# Antibody side chains at a bacterial ferredoxin surface

A binder for this site on a bacterial 2Fe-2S ferredoxin-type domain-containing protein faces mixed chemistry. Leucines sit among acidic residues on a short helix, and the flanking loops present prolines, charged side chains and exposed backbone. The problem is to cover nonpolar surface while compensating the polar groups that lose their water.

Target sequence: MAVLHVTDRDGRNHTLEGAEGWRVMEILRDHGVGVEGICGGACDCATCHVIVAPDWAGRLHPAREDELLKLDELPAIEATSRLSCQILWEEALDGLTLTLAEVN

Starting antibody Fv: VH: QVQLVQSGAEVKKPGASVKVSCKAFGYKFRNYYIHWVRQAPGQGLEWVGWINTKNGDTNYAQKFQGRVTMTRDTSISTAYMELSRLRSDDTAVYYCARQLIVDTPLLIWGQGTMVTVSS VL: DIQMTQSPSSVSASVGDRVTIACRASESVIYFLNWYQQRPGKAPQLLIYAADRLRSGVPSRFSGSGSGTDFTLTINSLQPEDFATYYCQQYYDSPFTFGGGTKLEIK

Backbone model:
């Protein structure tokens, strides 16, 4: 059973069961993590912004150019920023660790 | 449009230092990596290092450790590479290039700065 | 350091030809491999990232393949504007080394 570790915007830790082929954003939304203050769940850049733990960042498929363009529009990003709507869950990501970024 | 504009060509004598600048236009400077890559005449590309423009952290290729210093001034959106104790084999075009986040390609390159080291 | 070996170092070809350029890493870089095109007197420009993903605006005659240690850039139906030098770069681990380059000359 593959799990996702998430620190939410309140600093609370969650361990969420992943579903093969789901976007990480969908896993978060399904478990009610990080839905406060979002624009109805559509994949826009501000609500999908997550910070991936450094030891996991290199284990994800590289961000596509479209993702980079959307990240470039955000007011603040970190070195390991990603959009959770662009990360597809797979069993190999068991233990993936990330933090929800602040929504401005 | 996002651009990196570098300072002009430099001619230096062996033993001197050079400081090349790379000014960013059209984006927020403090959230990105600036890489420096050099190319000796007729030769291939050689990675020198990067600076994280947000916090000032640097990472240098071992070959340049101790001779290169990368800095930035976020108030004018400019990164710098200074290379000291110059030798004739430091003659090269020095490019800056931007990386948005880790593990992504260099999408935006400066025009290059020719540094010539000769007696 | 991860060493990147490109072959051939140069190639002459005619318009319409298919050209293949190889890049080999001394240890696995998974798929963290870029291809750049450099025209004389210009800065390098990204063609392909993540081994096989074309940058927006790059003609579909360019393709990349491979993973791990062995990578290939292919140009189908070579055009006159493809005269340039091509470089691979690994971006798996610092220092982010480049291959030695392949100069493509149009006959």
């Amino acid at each position: 059973m593959a799990v996702l570790h998430v620190t939410d915007r309140d600093g609370r830790n969650h361990t969420l069961e992943g579903a093969e082929g789901w976007r990480v954003m969908e896993i978060l939304r399904d478990h009610g993590v990080g839905v406060e203050g979002i624009c109805g769940g559509a994949c826009d850049c501000a609500t999908c912004h997550v910070i991936v733990a450094p030891d996991w960042a290199g284990r994800l498929h590289p961000a596509r150019e479209d993702e980079l363009l959307k990240l470039d529009e955000l007011p603040a990003i970190e070195a390991t920023s990603r959009l959770s709507c662009q990360i597809l869950w797979e069993e190999a990501l068991d233990g993936l660790t990330l933090t929800l970024a602040e929504v401005n | 449009q996002v651009q990196l504009v570098q300072s002009g060509a430099e001619v230096k004598k062996p033993g001197a230092s050079v400081k090349v600048s790379c000014k960013a236009f059209g984006y927020k400077f403090r959230n990105y990596y600036i890489h420096w890559v050099r190319q000796a005449p007729g030769q291939g590309l050689e990675w020198v290092g990067w600076i994280n423009t947000k916090n000032g952290d640097t990472n240098y290729a071992q070959k340049f450790q101790g001779r290169v210093t990368m800095t930035r001034d976020t108030s004018i959106s400019t990164a710098y590479m200074e290379l000291s104790r110059l030798r004739s084999d430091d003659t090269a075009v020095y490019y800056c290039a931007r990386q948005l986040i880790v593990d992504t390609p260099l999408l935006i390159w400066g025009q290059g700065t020719m540094v010539t080291v000769s007696s | 350091d991860i060493q990147m070996t490109q072959s051939p170092s140069s190639v002459s070809a005619s318009v319409g030809d298919r050209v293949t350029i190889a890049c080999r890493a001394s240890e696995s870089v998974i798929y963290f491999l870029n291809w750049y095109q450099q025209r004389p007197g210009k800065a390098p420009q990204l063609l392909i990232y993540a081994a096989d993903r074309l940058r927006s605006g790059v003609p579909s005659r360019f393709s990349g393949s491979g993973s791990g240690t062995d990578f290939t850039l292919t140009i189908n139906s070579l055009q006159p504007e493809d005269f340039a030098t091509y470089y691979c770069q690994q971006y798996y681990d610092s220092p982010f080394t480049f291959g030695g380059g392949t100069k493509l000359e149009i006959k």

All structures and binding effects described here are computed by a prediction model, with none measured at the bench. H: and L: mark the antibody's heavy and light chains, and residues without a prefix belong to the target. Numbering runs sequentially along each chain. Each design is built from and compared with the reference, the best design so far.

1. H:I101V shortens a CDR-H3 residue that rests against L68, A79 and S81 in the starting antibody. The design is expected to be a weaker binder and is set aside. The model cannot place it reliably, so its contacts are unknown, but isoleucine's extra carbon may be needed to fill this space.

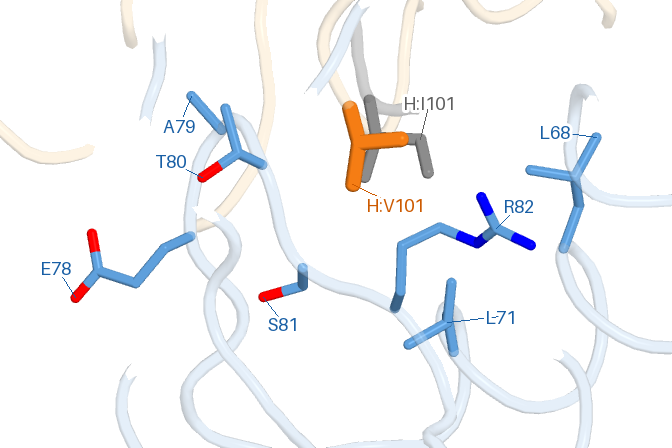
H:I101V with target L68, L71 and E78 through R82, showing the old side chain in gray, the new one in orange and the target in blue. Each close-up shows one of several predicted models, with close polar atoms joined by dashes; the text follows the consensus of the predictions, so the two can differ.

2. L:Y49E replaces a framework tyrosine that lies against R64 and E65 and hydrogen-bonds to the E65 backbone. Expected affinity is about the same, and the tyrosine stays. The glutamate only grazes E65 and L:A50 leaves P62, but E65 gains a salt bridge from L:R55 and a hydrogen bond from L:S56. These gains may offset the losses.

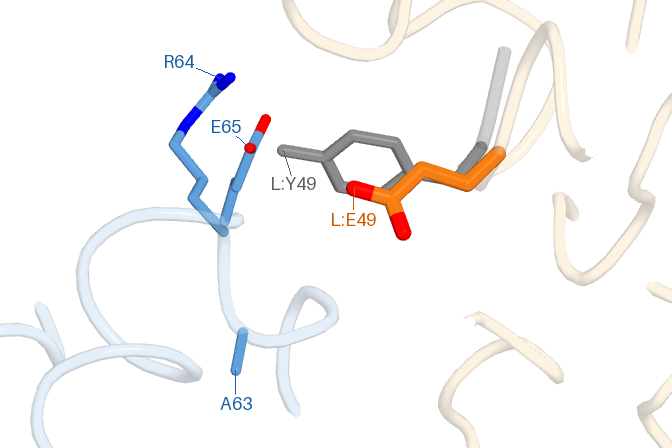
L:Y49E beside target A63, R64 and E65.

3. L:R53Y alters a CDR-L2 arginine that hydrogen-bonds to the P62 backbone and presses against R64, another positive residue. This change is expected to enhance affinity, and the design becomes the reference. Tyrosine gives up the hydrogen bond and lies against P62 and R64. A neutral ring probably suits the spot because it covers both side chains without charge repulsion.

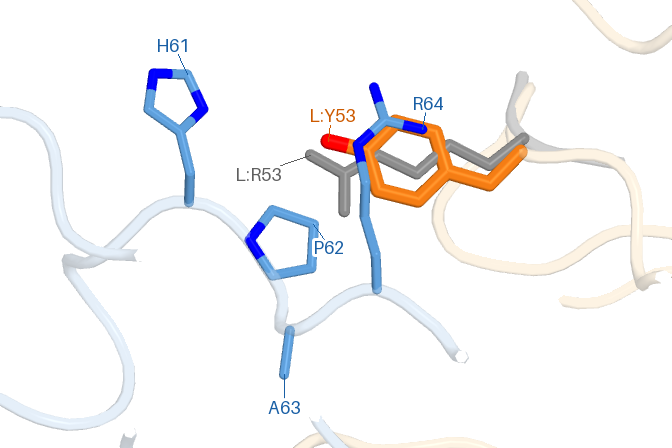
L:R53Y beside target H61 through R64.

4. H:L100V trims a CDR-H3 leucine nestled among L68, L71, D72 and I77. By the model, the design is less likely to bind, so leucine is kept. Valine only brushes L68 and I77. Elsewhere, H:L107 meets L68 and L:Y49 loses its packing against E65. The shorter side chain seems unable to span this largely nonpolar patch.

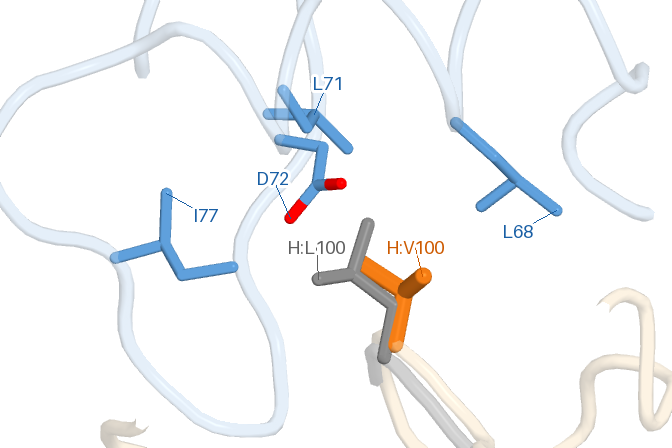
H:L100V among target L68, L71, D72 and I77.

5. H:K28R exchanges positive residues in CDR-H1, where the lysine has no consistent target contact. The design is expected to bind about as well as the reference, which stands. Arginine makes only glancing contact with P75, apparently too little to matter.

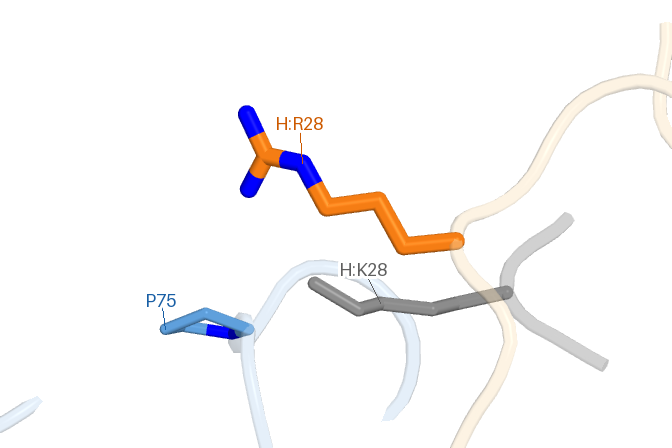
H:K28R near target P75.

6. H:F29T puts a small polar residue in place of a CDR-H1 phenylalanine that has no lasting contact with the target. The result is expected to be a stronger binder and is the new reference. Threonine hydrogen-bonds to the P75 backbone and fits against P75 and I77. Its compact shape and hydroxyl group may let the two loops settle together.

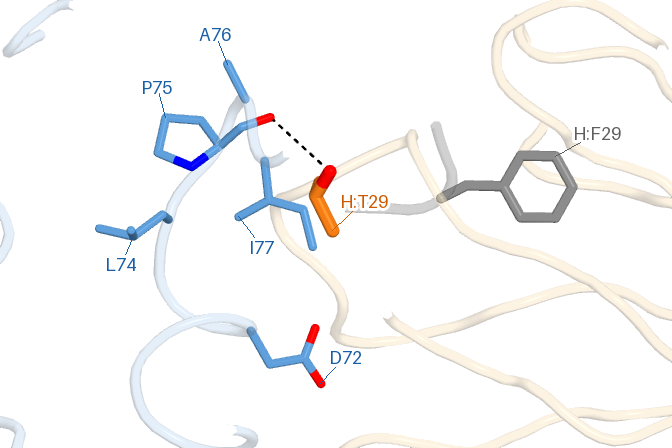
H:F29T with target D72 and L74 through I77, the earlier binder overlaid on the new pose.

7. H:T29R swaps that threonine, with its hold on P75 and I77, for a long, charged side chain. The change is expected to reduce affinity and is dropped. Yet arginine hydrogen-bonds to the backbone of L71, D72 and L74, forms a salt bridge with D72 and touches I77. These contacts do not explain the outcome. Perhaps immobilizing a flexible, charged group and stripping its water costs more than they return.

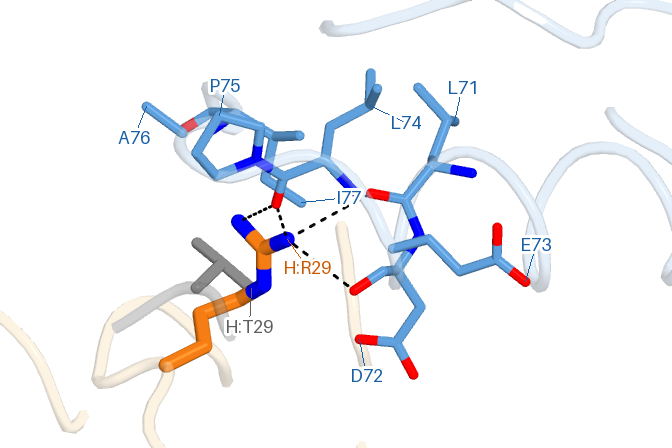
H:T29R beside target L71 through I77.

8. L:S94Y adds an aromatic ring in CDR-L3, where serine makes no regular target contact. By the model, binding is about as likely as before, and serine stays. Tyrosine finds no partner either, which probably explains the lack of effect.

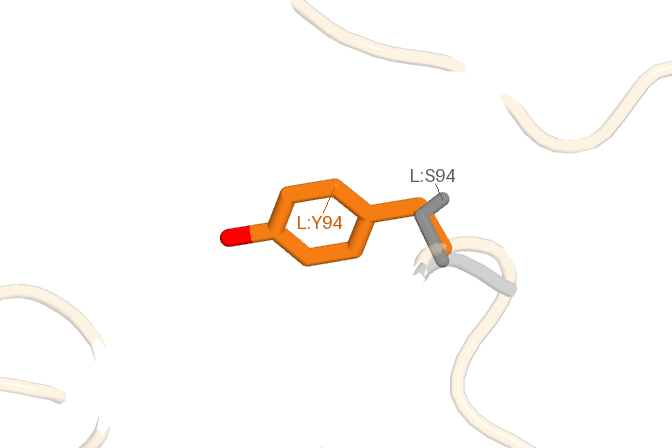
L:S94Y, with no target residue near enough to draw.

9. H:L100W places tryptophan where leucine meets L68, L71, D72 and I77. This design is expected to be a far weaker binder and is discarded. No dependable binding arrangement emerges, though the rigid double ring is plausibly too bulky. Together with valine, it suggests that this position needs a particular shape as well as hydrophobicity.

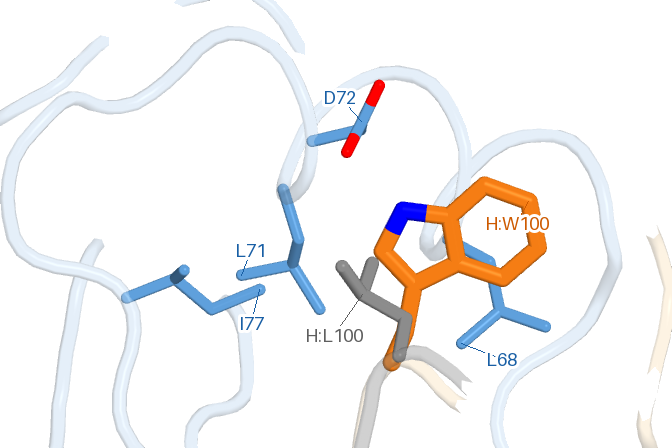
H:L100W with target L68, L71, D72 and I77.

10. H:T29I replaces the threonine that bonds to the P75 backbone and touches I77 with a similarly branched but nonpolar residue. The model rates the design less likely to bind, so threonine remains. Isoleucine skims P75 without the hydrogen bond, although H:R30 gains one to the L74 backbone. Small size and polarity together seem to distinguish threonine from phenylalanine, arginine and isoleucine here.

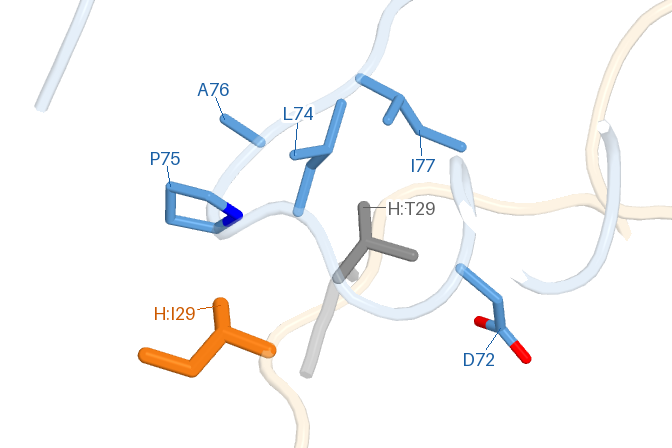
H:T29I beside target D72 and L74 through I77.

11. H:N52Y/H:L107M changes a CDR-H2 asparagine with no stable target contact and a CDR-H3 leucine that now touches L68. The pair is expected to enhance affinity, and both changes enter the reference. Tyrosine covers A79 and hydrogen-bonds to its backbone, while methionine lies against E65. H:T29 also gains a backbone-to-backbone bond with L74, and L:R55 loses a salt bridge to E65. Tyrosine's reach and methionine's flexibility could each help, but neither is tested alone.

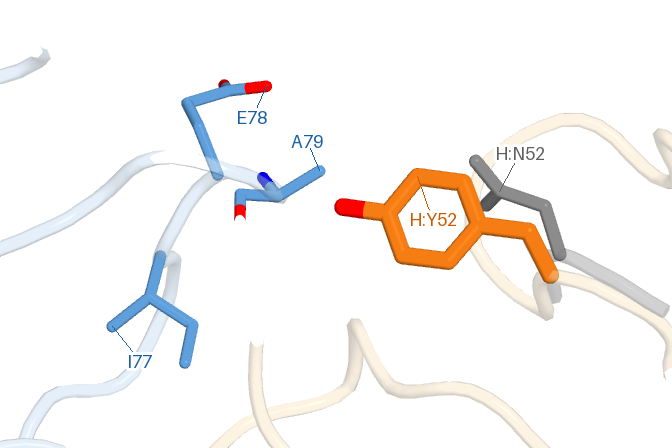
H:N52Y beside target I77, E78 and A79.

12. L:D93G removes an acidic CDR-L3 side chain that has no persistent target contact. Predicted affinity is essentially unchanged, and the reference is kept. Glycine also stays clear of the target. H:T29 picks up contact with D72, without evident benefit.

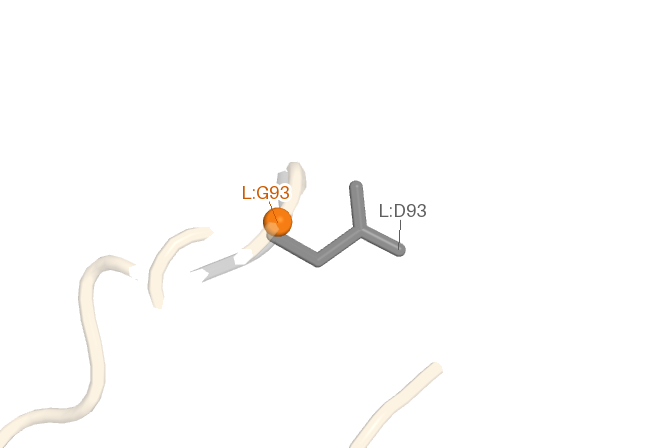
L:D93G, with no target residue within drawing range.

13. H:T29R/H:N31H alters two CDR-H1 residues. In the reference, threonine shares a backbone hydrogen bond with L74 and touches I77, while asparagine bonds to the I77 backbone. A weaker binder is expected, and neither change is kept. Arginine merely grazes P75, as histidine does I77. H:R30 gains bonds to the backbone of D72 and L74, while H:K28 loses its packing against E73. The loop seems to fit less closely, consistent with the earlier arginine result, though histidine's share is unknown.

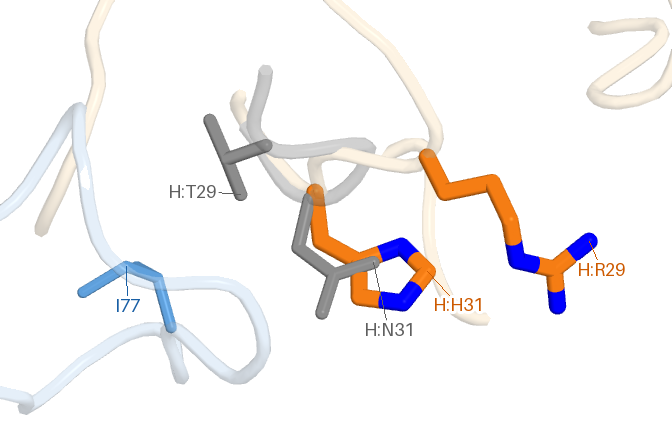
H:T29R/H:N31H near target I77, the earlier binder overlaid on the new pose.

14. H:L100K/L:R55H replaces the leucine among L68, L71, D72 and I77, along with a CDR-L2 arginine that just reaches E65. By the model, this design is far less likely to bind, and the reference stands. Lysine keeps L68 and D72 and forms a salt bridge with the latter, but loses L71 and I77. Histidine hydrogen-bonds to E65. Other contacts shift too: H:M107 gains L68, L:F32 gains G58, L:Y49 trades R64 packing for a bond to the A63 backbone, and H:T29 loses its L74 bond. Placing a charge in a nonpolar patch is a likely cost, although the two changes cannot be separated.

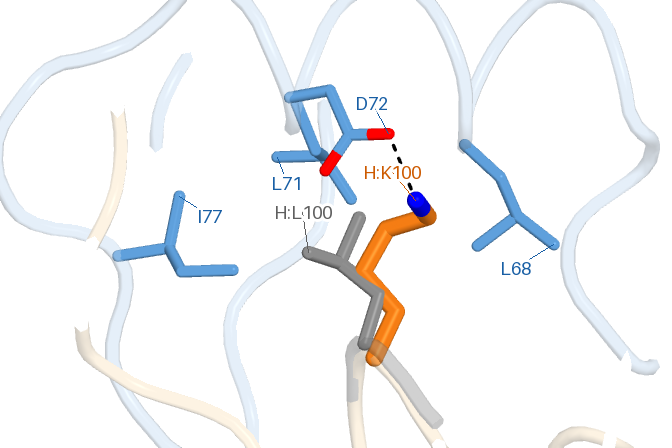
H:L100K among target L68, L71, D72 and I77.

15. H:Y33F removes the hydroxyl from a CDR-H1 tyrosine that rests on A79. The design is expected to be a comparable binder, and tyrosine is retained. Phenylalanine keeps the A79 contact, suggesting that the ring suffices. Elsewhere, L:Y49 loses its packing against E65.

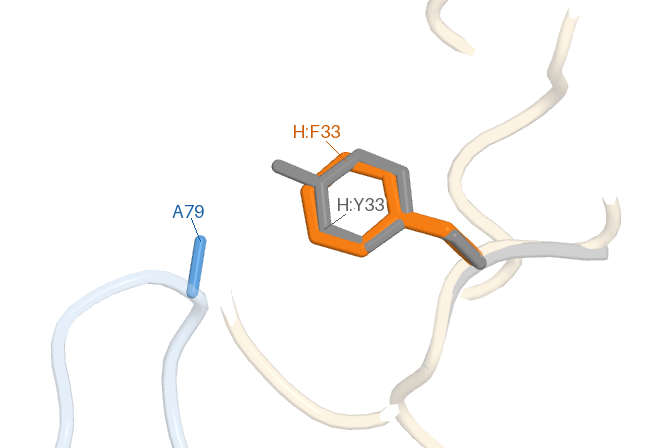
H:Y33F beside target A79.

16. H:I101H/H:T104Q brings histidine and glutamine into CDR-H3, where isoleucine contacts L68, A79 and S81 and threonine also touches L68. The pair is expected to reduce affinity sharply and is not carried forward. The predicted arrangement is too uncertain to assign contacts. These polar, differently shaped side chains may disrupt the fit around L68, but either change could be responsible.

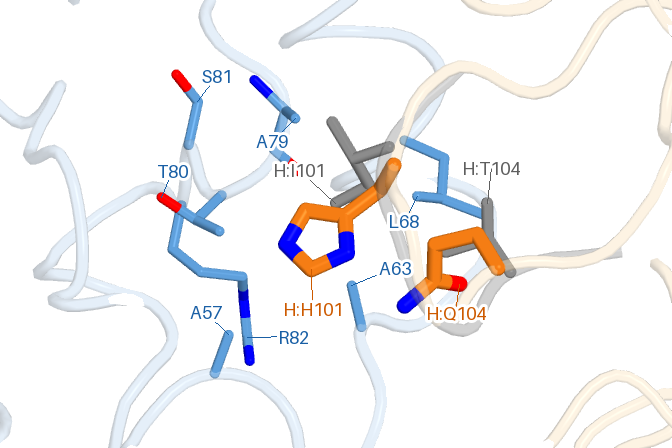
H:I101H/H:T104Q with target A57, A63, L68 and A79 through R82.

The best overall is design 11, which carries H:F29T/H:N52Y/H:L107M/L:R53Y. It is expected to be a far stronger binder than the starting antibody, and its interface is predicted with confidence.

Final sequence: VH: QVQLVQSGAEVKKPGASVKVSCKAFGYKTRNYYIHWVRQAPGQGLEWVGWIYTKNGDTNYAQKFQGRVTMTRDTSISTAYMELSRLRSDDTAVYYCARQLIVDTPLMIWGQGTMVTVSS VL: DIQMTQSPSSVSASVGDRVTIACRASESVIYFLNWYQQRPGKAPQLLIYAADYLRSGVPSRFSGSGSGTDFTLTINSLQPEDFATYYCQQYYDSPFTFGGGTKLEIK

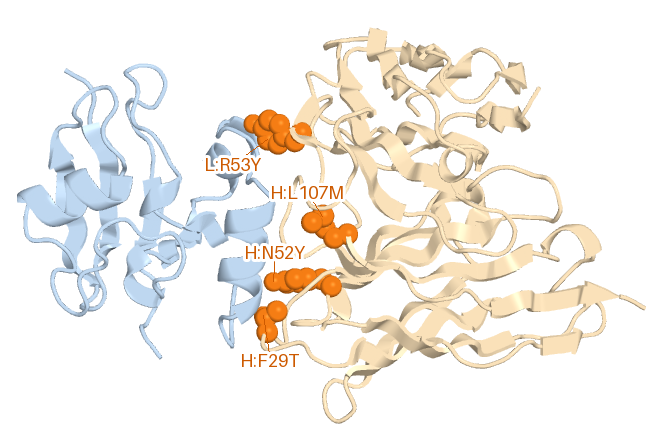
The whole final complex, with the target pale blue, the binder pale orange and the side chains that differ from the start as orange spheres.

For this target, the predictions favor an aliphatic CDR-H3 center around L68, L71, I77 and A79. That means leucine at H:100 and isoleucine at H:101, with H:V102 pairing backbone to backbone with A79. Around this center they favor a small polar threonine at H:29 and a neutral aromatic at L:53, against P62 and R64. H:Y52 and H:M107 are supported as a pair. In the final model, salt bridges link H:K28 to E73, H:K54 to E78 and H:R98 to D72, although no design tests removing those charges.

The predictions give little reason to alter the noncontacting positions L:93 and L:94. They argue against shortening H:L100 or H:I101, introducing bulk or polarity into that center, using large residues at H:29, or facing R64 with a positive charge at L:53. Added hydrogen bonds and salt bridges do not by themselves raise predicted affinity, so a side chain's size and polarity should first suit its surroundings.